# Side-chain swaps in a minibinder against a Bacillota phosphoesterase

The target was a phosphoesterase from Bacillota, possibly a single domain of it.

Target sequence: MNTVTIGVLSDTHIPSRGKAIPDIVLEAFRGVDMIIHAGDLIKDYVIYELEEIAEVYAVAGNNDDFIMQSKLGMKKILDVSGVKIGITHGHIGYGGNALKNSINLFKDDSVNCVVFGHSHAPYNEEIEGVLFFNPGSPTDKRWQPYYSYGILKIEDKRVSGQIIYF

Starting binder sequence: QLGEYFGKLDAEGQAQFLRMMATFAAFKKTGDSEEFKAALNAFAAYVQASDYSGDVKEFFRQYLLAILKEYFPLDDKFRKERKRAQQ

Folding the sequences together gives this model.
């Protein structure tokens, strides 16, 4: 049985970069088993909107305020069917970029996947047996040619990711 | 201990703290937390960005967390469970 499907988004920056999560993302997430938001929400109603679809696990980013940081925390590790998934925004540390910060933050943790954000740049590569996954942003693409979100799938204790552009 | 640490804030920090406490008093009377939440976030951001010592920053962080724990439960899992039970 069982494929676990995870909707992944980050850096929504609502309401400054959009009034709500785009319908294309909400429709894509219908039927997923859970949702991960890797930070820079900004308002907590982003979580409530996603919770209508599936259970949400989120961390705060650098633009999230003190109350949001205290609610969500800045680092999480999930155990999803034997797969350990780290979640960070990617702003914590002295690595100079989001990927390096994320690598360093989880280097002493036994994780199979790290979900991160911050850069608004999609990333989906395995480094030393660990999948590093950044869904980009569905509302604030910066210098990227497209908006994006992510899908993670867990099958037979293995995790794979897909970036969806729109 | 609050008085000691309040005295270590600069004039702007003290003004922001007092504004936050005034909005907190109003919240406790009316139940409307919007102005208090905004003032709390503004004060926290000011303290974080300022050149205060680590012990001053940590004191106010813990002070604000204690208020949030008492008046705004922080358990994200609890909120999800309550919402699901209502659906």

All structures and binding effects described here, however plausible, were computed rather than measured.

## R61->V

Binder R61, in helix 4, lay against target F66. When it came to R61->V, predicted binding to the target got better, and the variant became the working design.

V61 still touched F66, but the pose shifted, and binder E81 gained contact with target Y57 and a salt bridge to target K76. A compact nonpolar side chain may have suited the aromatic ring better than a long charged one, though the gain could also have come from the repositioning.

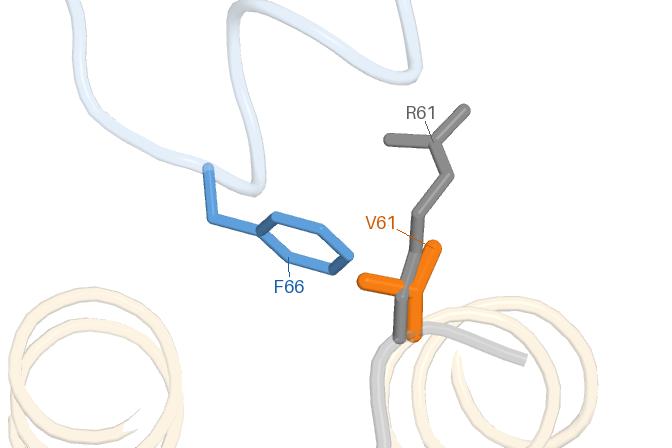
R61->V beside target F66, with the old side chain in gray, the new one in orange and target residues in blue. Here and below, any dashes link polar atoms that lie close in one sampled model; the description keeps to bonds found in a majority of the models.

## N41->Y

Binder N41, in helix 3, hydrogen-bonded to target D65 and to the backbone of target F66 and I67, while also resting against D65 and I67. The swap left the binder's predicted hold on the target far looser, and N41 was kept.

No reliable bound arrangement emerged. Asparagine's small amide can donate and accept hydrogen bonds at once, and a bulky tyrosine probably could neither fit the space nor reproduce those bonds.

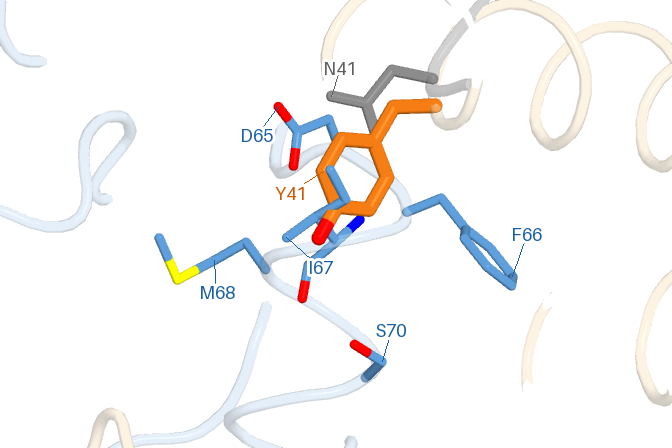
N41->Y overlaid on the earlier design's pose, near target D65, F66 and I67.

## K77->Q/R82->E/Q87->E

In binder helix 4, K77 touched target E51, and R82 hydrogen-bonded to the backbone of target S70 and K71. Binder Q87, at the chain's end, touched target K76. The K77->Q/R82->E/Q87->E variant was predicted to bind the target worse and was dropped.

The pose moved, and none of the new residues kept a lasting contact. Glutamate cannot donate hydrogen bonds as arginine does, and the added negative charge may have been unwelcome near acidic target residues, but the swaps were not tested separately.

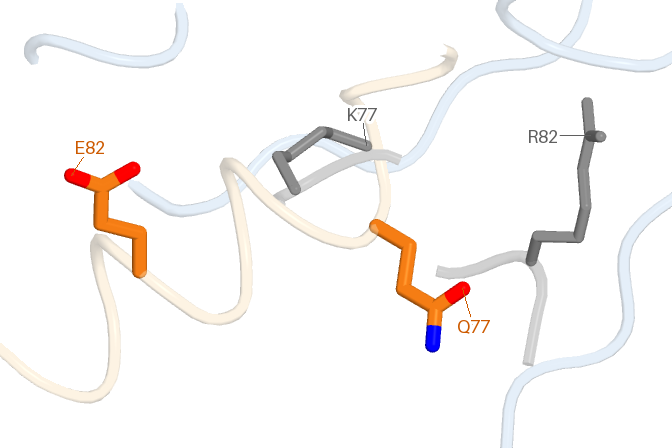
K77->Q and R82->E, with the old binder overlaid on the new pose and no target residue close enough to draw.

## L40->M/L68->Y/L74->V

Binder L40 in helix 3 and L68 in helix 4 both lay against target F66 and I67, while binder L74 touched target K71. With these swaps, computed binding got far worse, and the leucines stayed.

The complex could not be modelled with confidence. Reshaping both leucines around F66 and I67 may have spoiled a close hydrophobic fit, although no single swap could be blamed.

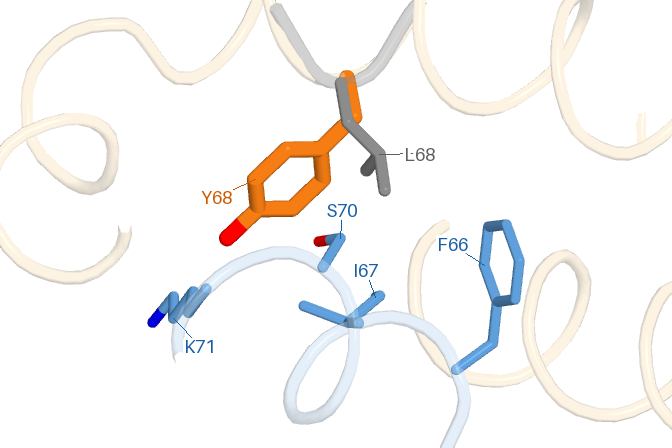
L68->Y overlaid on the earlier design's pose, near target F66, I67, S70 and K71.

## K37->D

Binder K37, in helix 3, rested against target I67. The effect of K37->D on the binder's predicted hold was to tighten it, and this variant became the working design.

D37 kept the I67 contact but sat near the like charge of target D44, so its own contacts did not explain the gain. The pose shifted, bringing binder F72 against target I67, S70 and K71. Meanwhile binder V61, L74 and F78 lost touch with target F66, K71 and I47, respectively. The new aromatic packing may have outweighed those losses and the repulsion.

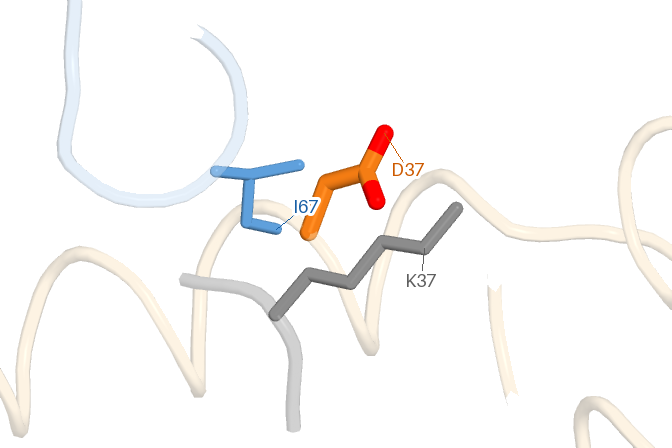
K37->D beside target I67.

## L40->Y

Binder L40 touched both target F66 and I67. The L40->Y variant was predicted to bind far worse and was discarded.

Y40 touched only I67. Binder Q48 now reached target F66, but binder L64, L65 and L68 all lost it. The larger ring probably displaced F66 from the leucines that had enclosed it.

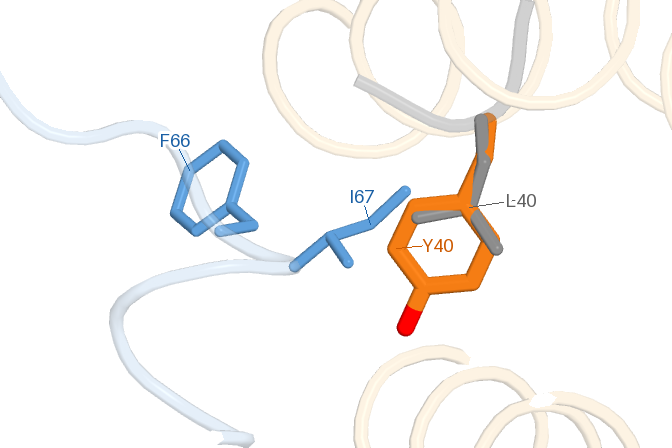
L40->Y beside target F66 and I67.

## N41->D/A44->V/L68->I

Binder N41 supplied hydrogen bonds to target D65 and the neighboring backbone, binder A44 in helix 3 touched target F66, and binder L68 touched F66 and I67. For this combination, modelled binding got far worse, and the working design stood.

No dependable pose was found. Aspartate would have lost the amide's donor group and faced the negative D65, while valine and isoleucine branch close to the backbone and could have crowded F66. Any of these might have contributed.

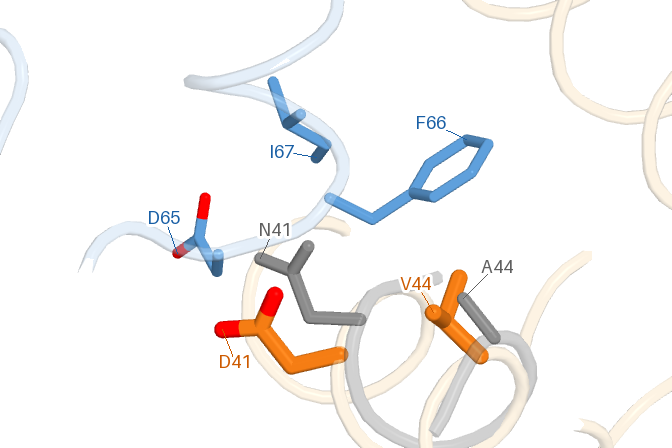
N41->D and A44->V overlaid on the earlier design's pose, near target D65, F66 and I67.

## A44->V

Binder A44 presented only a methyl group to target F66. Swapping it alone for valine loosened the predicted hold, so alanine remained.

V44 still touched F66, but binder N41 lost its hydrogen bond to the target I67 backbone. The extra bulk likely nudged the target away from the asparagine.

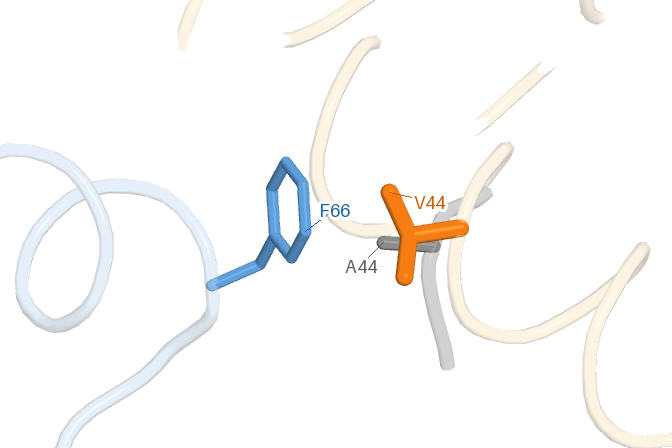
A44->V beside target F66.

## Y71->H

Binder Y71, in helix 4, only grazed target I67. The Y71->H variant was computed to bind the target worse and was not retained.

H71 made no persistent contact. So faint an original contact hardly explained the decline, though the larger tyrosine may have helped shelter I67 or support neighboring binder side chains.

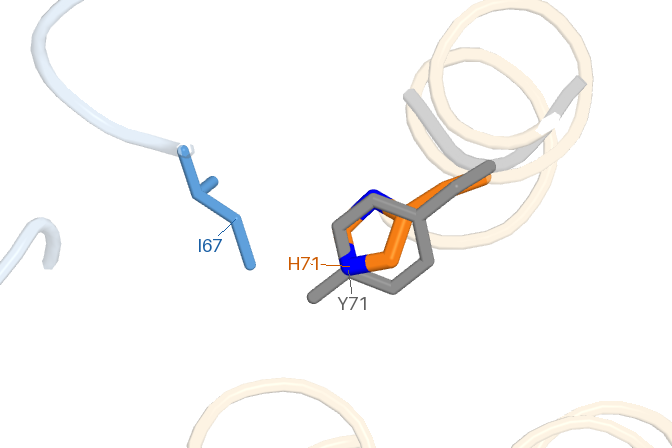
Y71->H beside target I67.

## D75->T

Binder D75, in helix 4, sat close to the like charge of target D44. When it came to D75->T, predicted binding stayed about where it was, and D75 was kept.

T75 did not engage the target consistently. The repulsion it removed had probably been weak, as expected where water screens the charges.

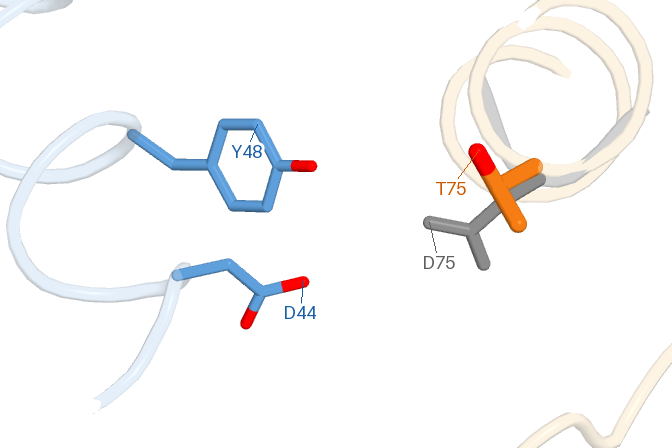
D75->T near target D44 and Y48.

## L40->W/N41->K/L64->M

Binder L40 touched target F66 and I67, binder N41 hydrogen-bonded to target D65 and the adjacent backbone, and binder L64 in helix 4 touched F66. After these swaps the predicted hold was far looser, and the variant was set aside.

The binder could not be placed reliably. Lysine might in principle pair with D65, but it cannot mimic an amide, and tryptophan is even larger than the tyrosine tried at position 40. The earlier single swaps pointed toward positions 40 and 41, without settling each one's share.

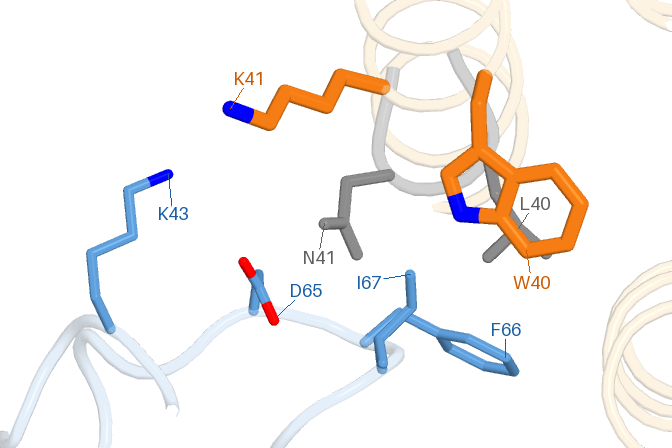
N41->K and L40->W overlaid on the earlier design's pose, near target K43, D65, F66 and I67.

## F24->W/D37->K/L64->M

Binder F24, in helix 2, had no regular contact with the target. Binder D37 touched target I67 near the like-charged target D44, and binder L64 touched target F66. The F24->W/D37->K/L64->M variant was predicted to bind better and became the working design.

The restored K37 kept the I67 contact and now formed a salt bridge with D44, which it had lacked at the start. Flexible, nonpolar M64 lay against F66, while W24 stayed off the interface. Turning repulsion into attraction was a plausible source of the gain, but no swap was isolated. Since the opposite swap at position 37 had also helped, the preferred charge may have depended on the pose.

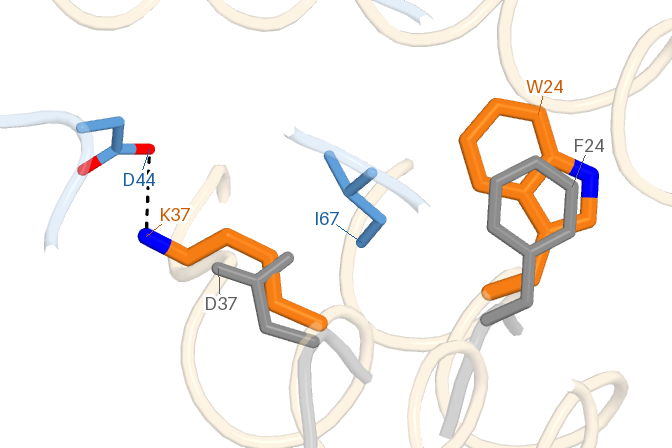
D37->K and F24->W, with target D44 and I67.

## A44->Q/L65->E/F72->Q

Binder A44 and L65 touched target F66, and binder F72, in helix 4 like L65, spanned target I67, S70 and K71. With these polar replacements, predicted binding got far worse, and none was carried forward.

Q44 and E65 still touched F66, but Q72 reached only K71. Binder N41 lost its bond to the I67 backbone, as it had when position 44 was enlarged to valine. Crowding, a charge beside F66 and loss of the aromatic ring could each have been costly.

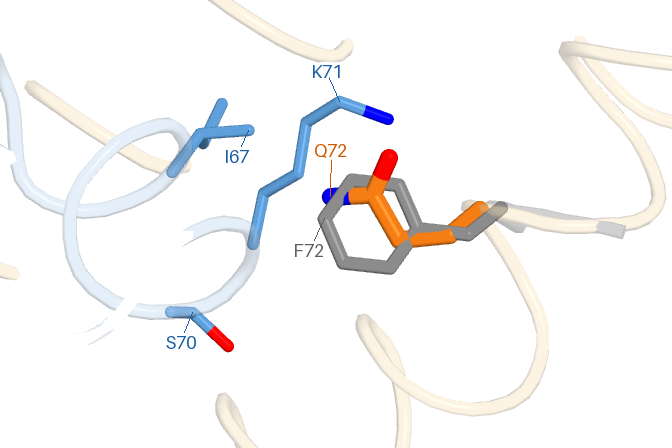
F72->Q beside target I67, S70 and K71.

## L65->V/F72->M/K83->E

Binder L65 lay against target F66, binder F72 covered target I67, S70 and K71, and binder K83 in helix 4 formed a salt bridge with target E52. The binder's computed hold became far looser with these swaps, and the working design was unchanged.

The shorter V65 merely brushed F66 and S70, M72 touched only K71, and E83 lost the salt bridge. Nonpolar character alone apparently did not preserve the packing, though its cost could not be separated from that of the charge reversal.

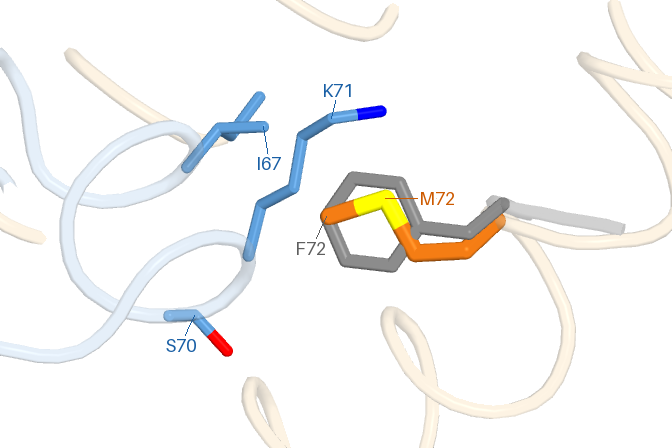
F72->M beside target I67, S70 and K71.

## D75->I

Binder D75 now made only glancing contact with target Y48. The D75->I variant was predicted to bind the target about as well and was not adopted.

I75 formed no stable contact. Together with the threonine step, this suggested that position 75 contributed little.

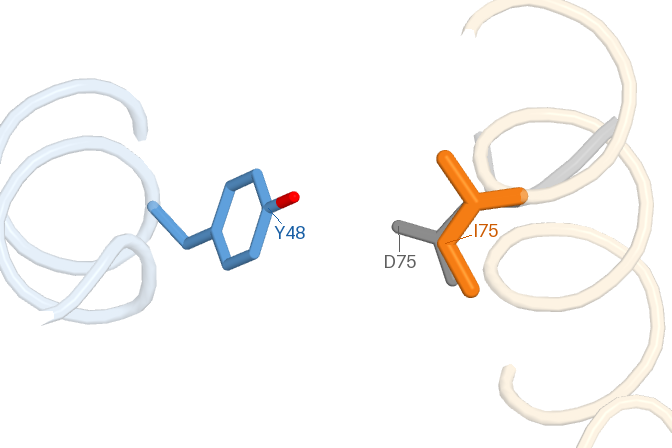
D75->I near target Y48.

## Final design

The best design overall came from the F24->W/D37->K/L64->M step. It differed from the start by F24->W/R61->V/L64->M and was predicted to bind far better, with a confidently modelled interface.

Final binder sequence: QLGEYFGKLDAEGQAQFLRMMATWAAFKKTGDSEEFKAALNAFAAYVQASDYSGDVKEFFVQYMLAILKEYFPLDDKFRKERKRAQQ

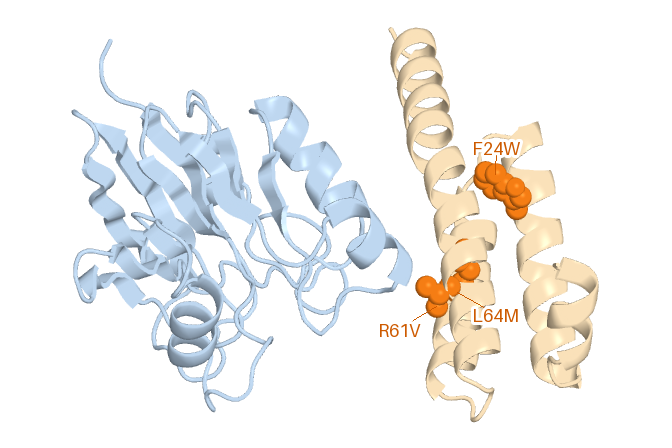
The whole final complex, with the target in pale blue, the binder in pale orange and side chains that differ from the start as orange spheres.

## What the predictions favored

The predictions favored a close-fitting hydrophobic pocket around target F66 and I67, built from binder L40, A44, M64, L65 and L68. Position 40 preferred leucine to a large aromatic, position 44 appeared to need a very small side chain, and position 64 accepted leucine or methionine. Beside the pocket, the amide of binder N41 bonded to target D65 and the F66 and I67 backbone, and every variant replacing it had far worse predicted binding.

Farther out, the favored design had aromatic F72 across target I67, S70 and K71, and tyrosine rather than histidine at binder position 71. Binder K37 and K83 paired with target D44 and E52, and binder R79 rested on target Y48. Valine was favored over arginine at binder position 61, although it ended up off the interface, while position 75 was tolerant. The changes to avoid were added bulk at binder positions 40 and 44, loss of the N41 amide and, on the evidence of combined swaps only, polar or shortened side chains in the hydrophobic contacts and acidic residues near the binder's C-terminus.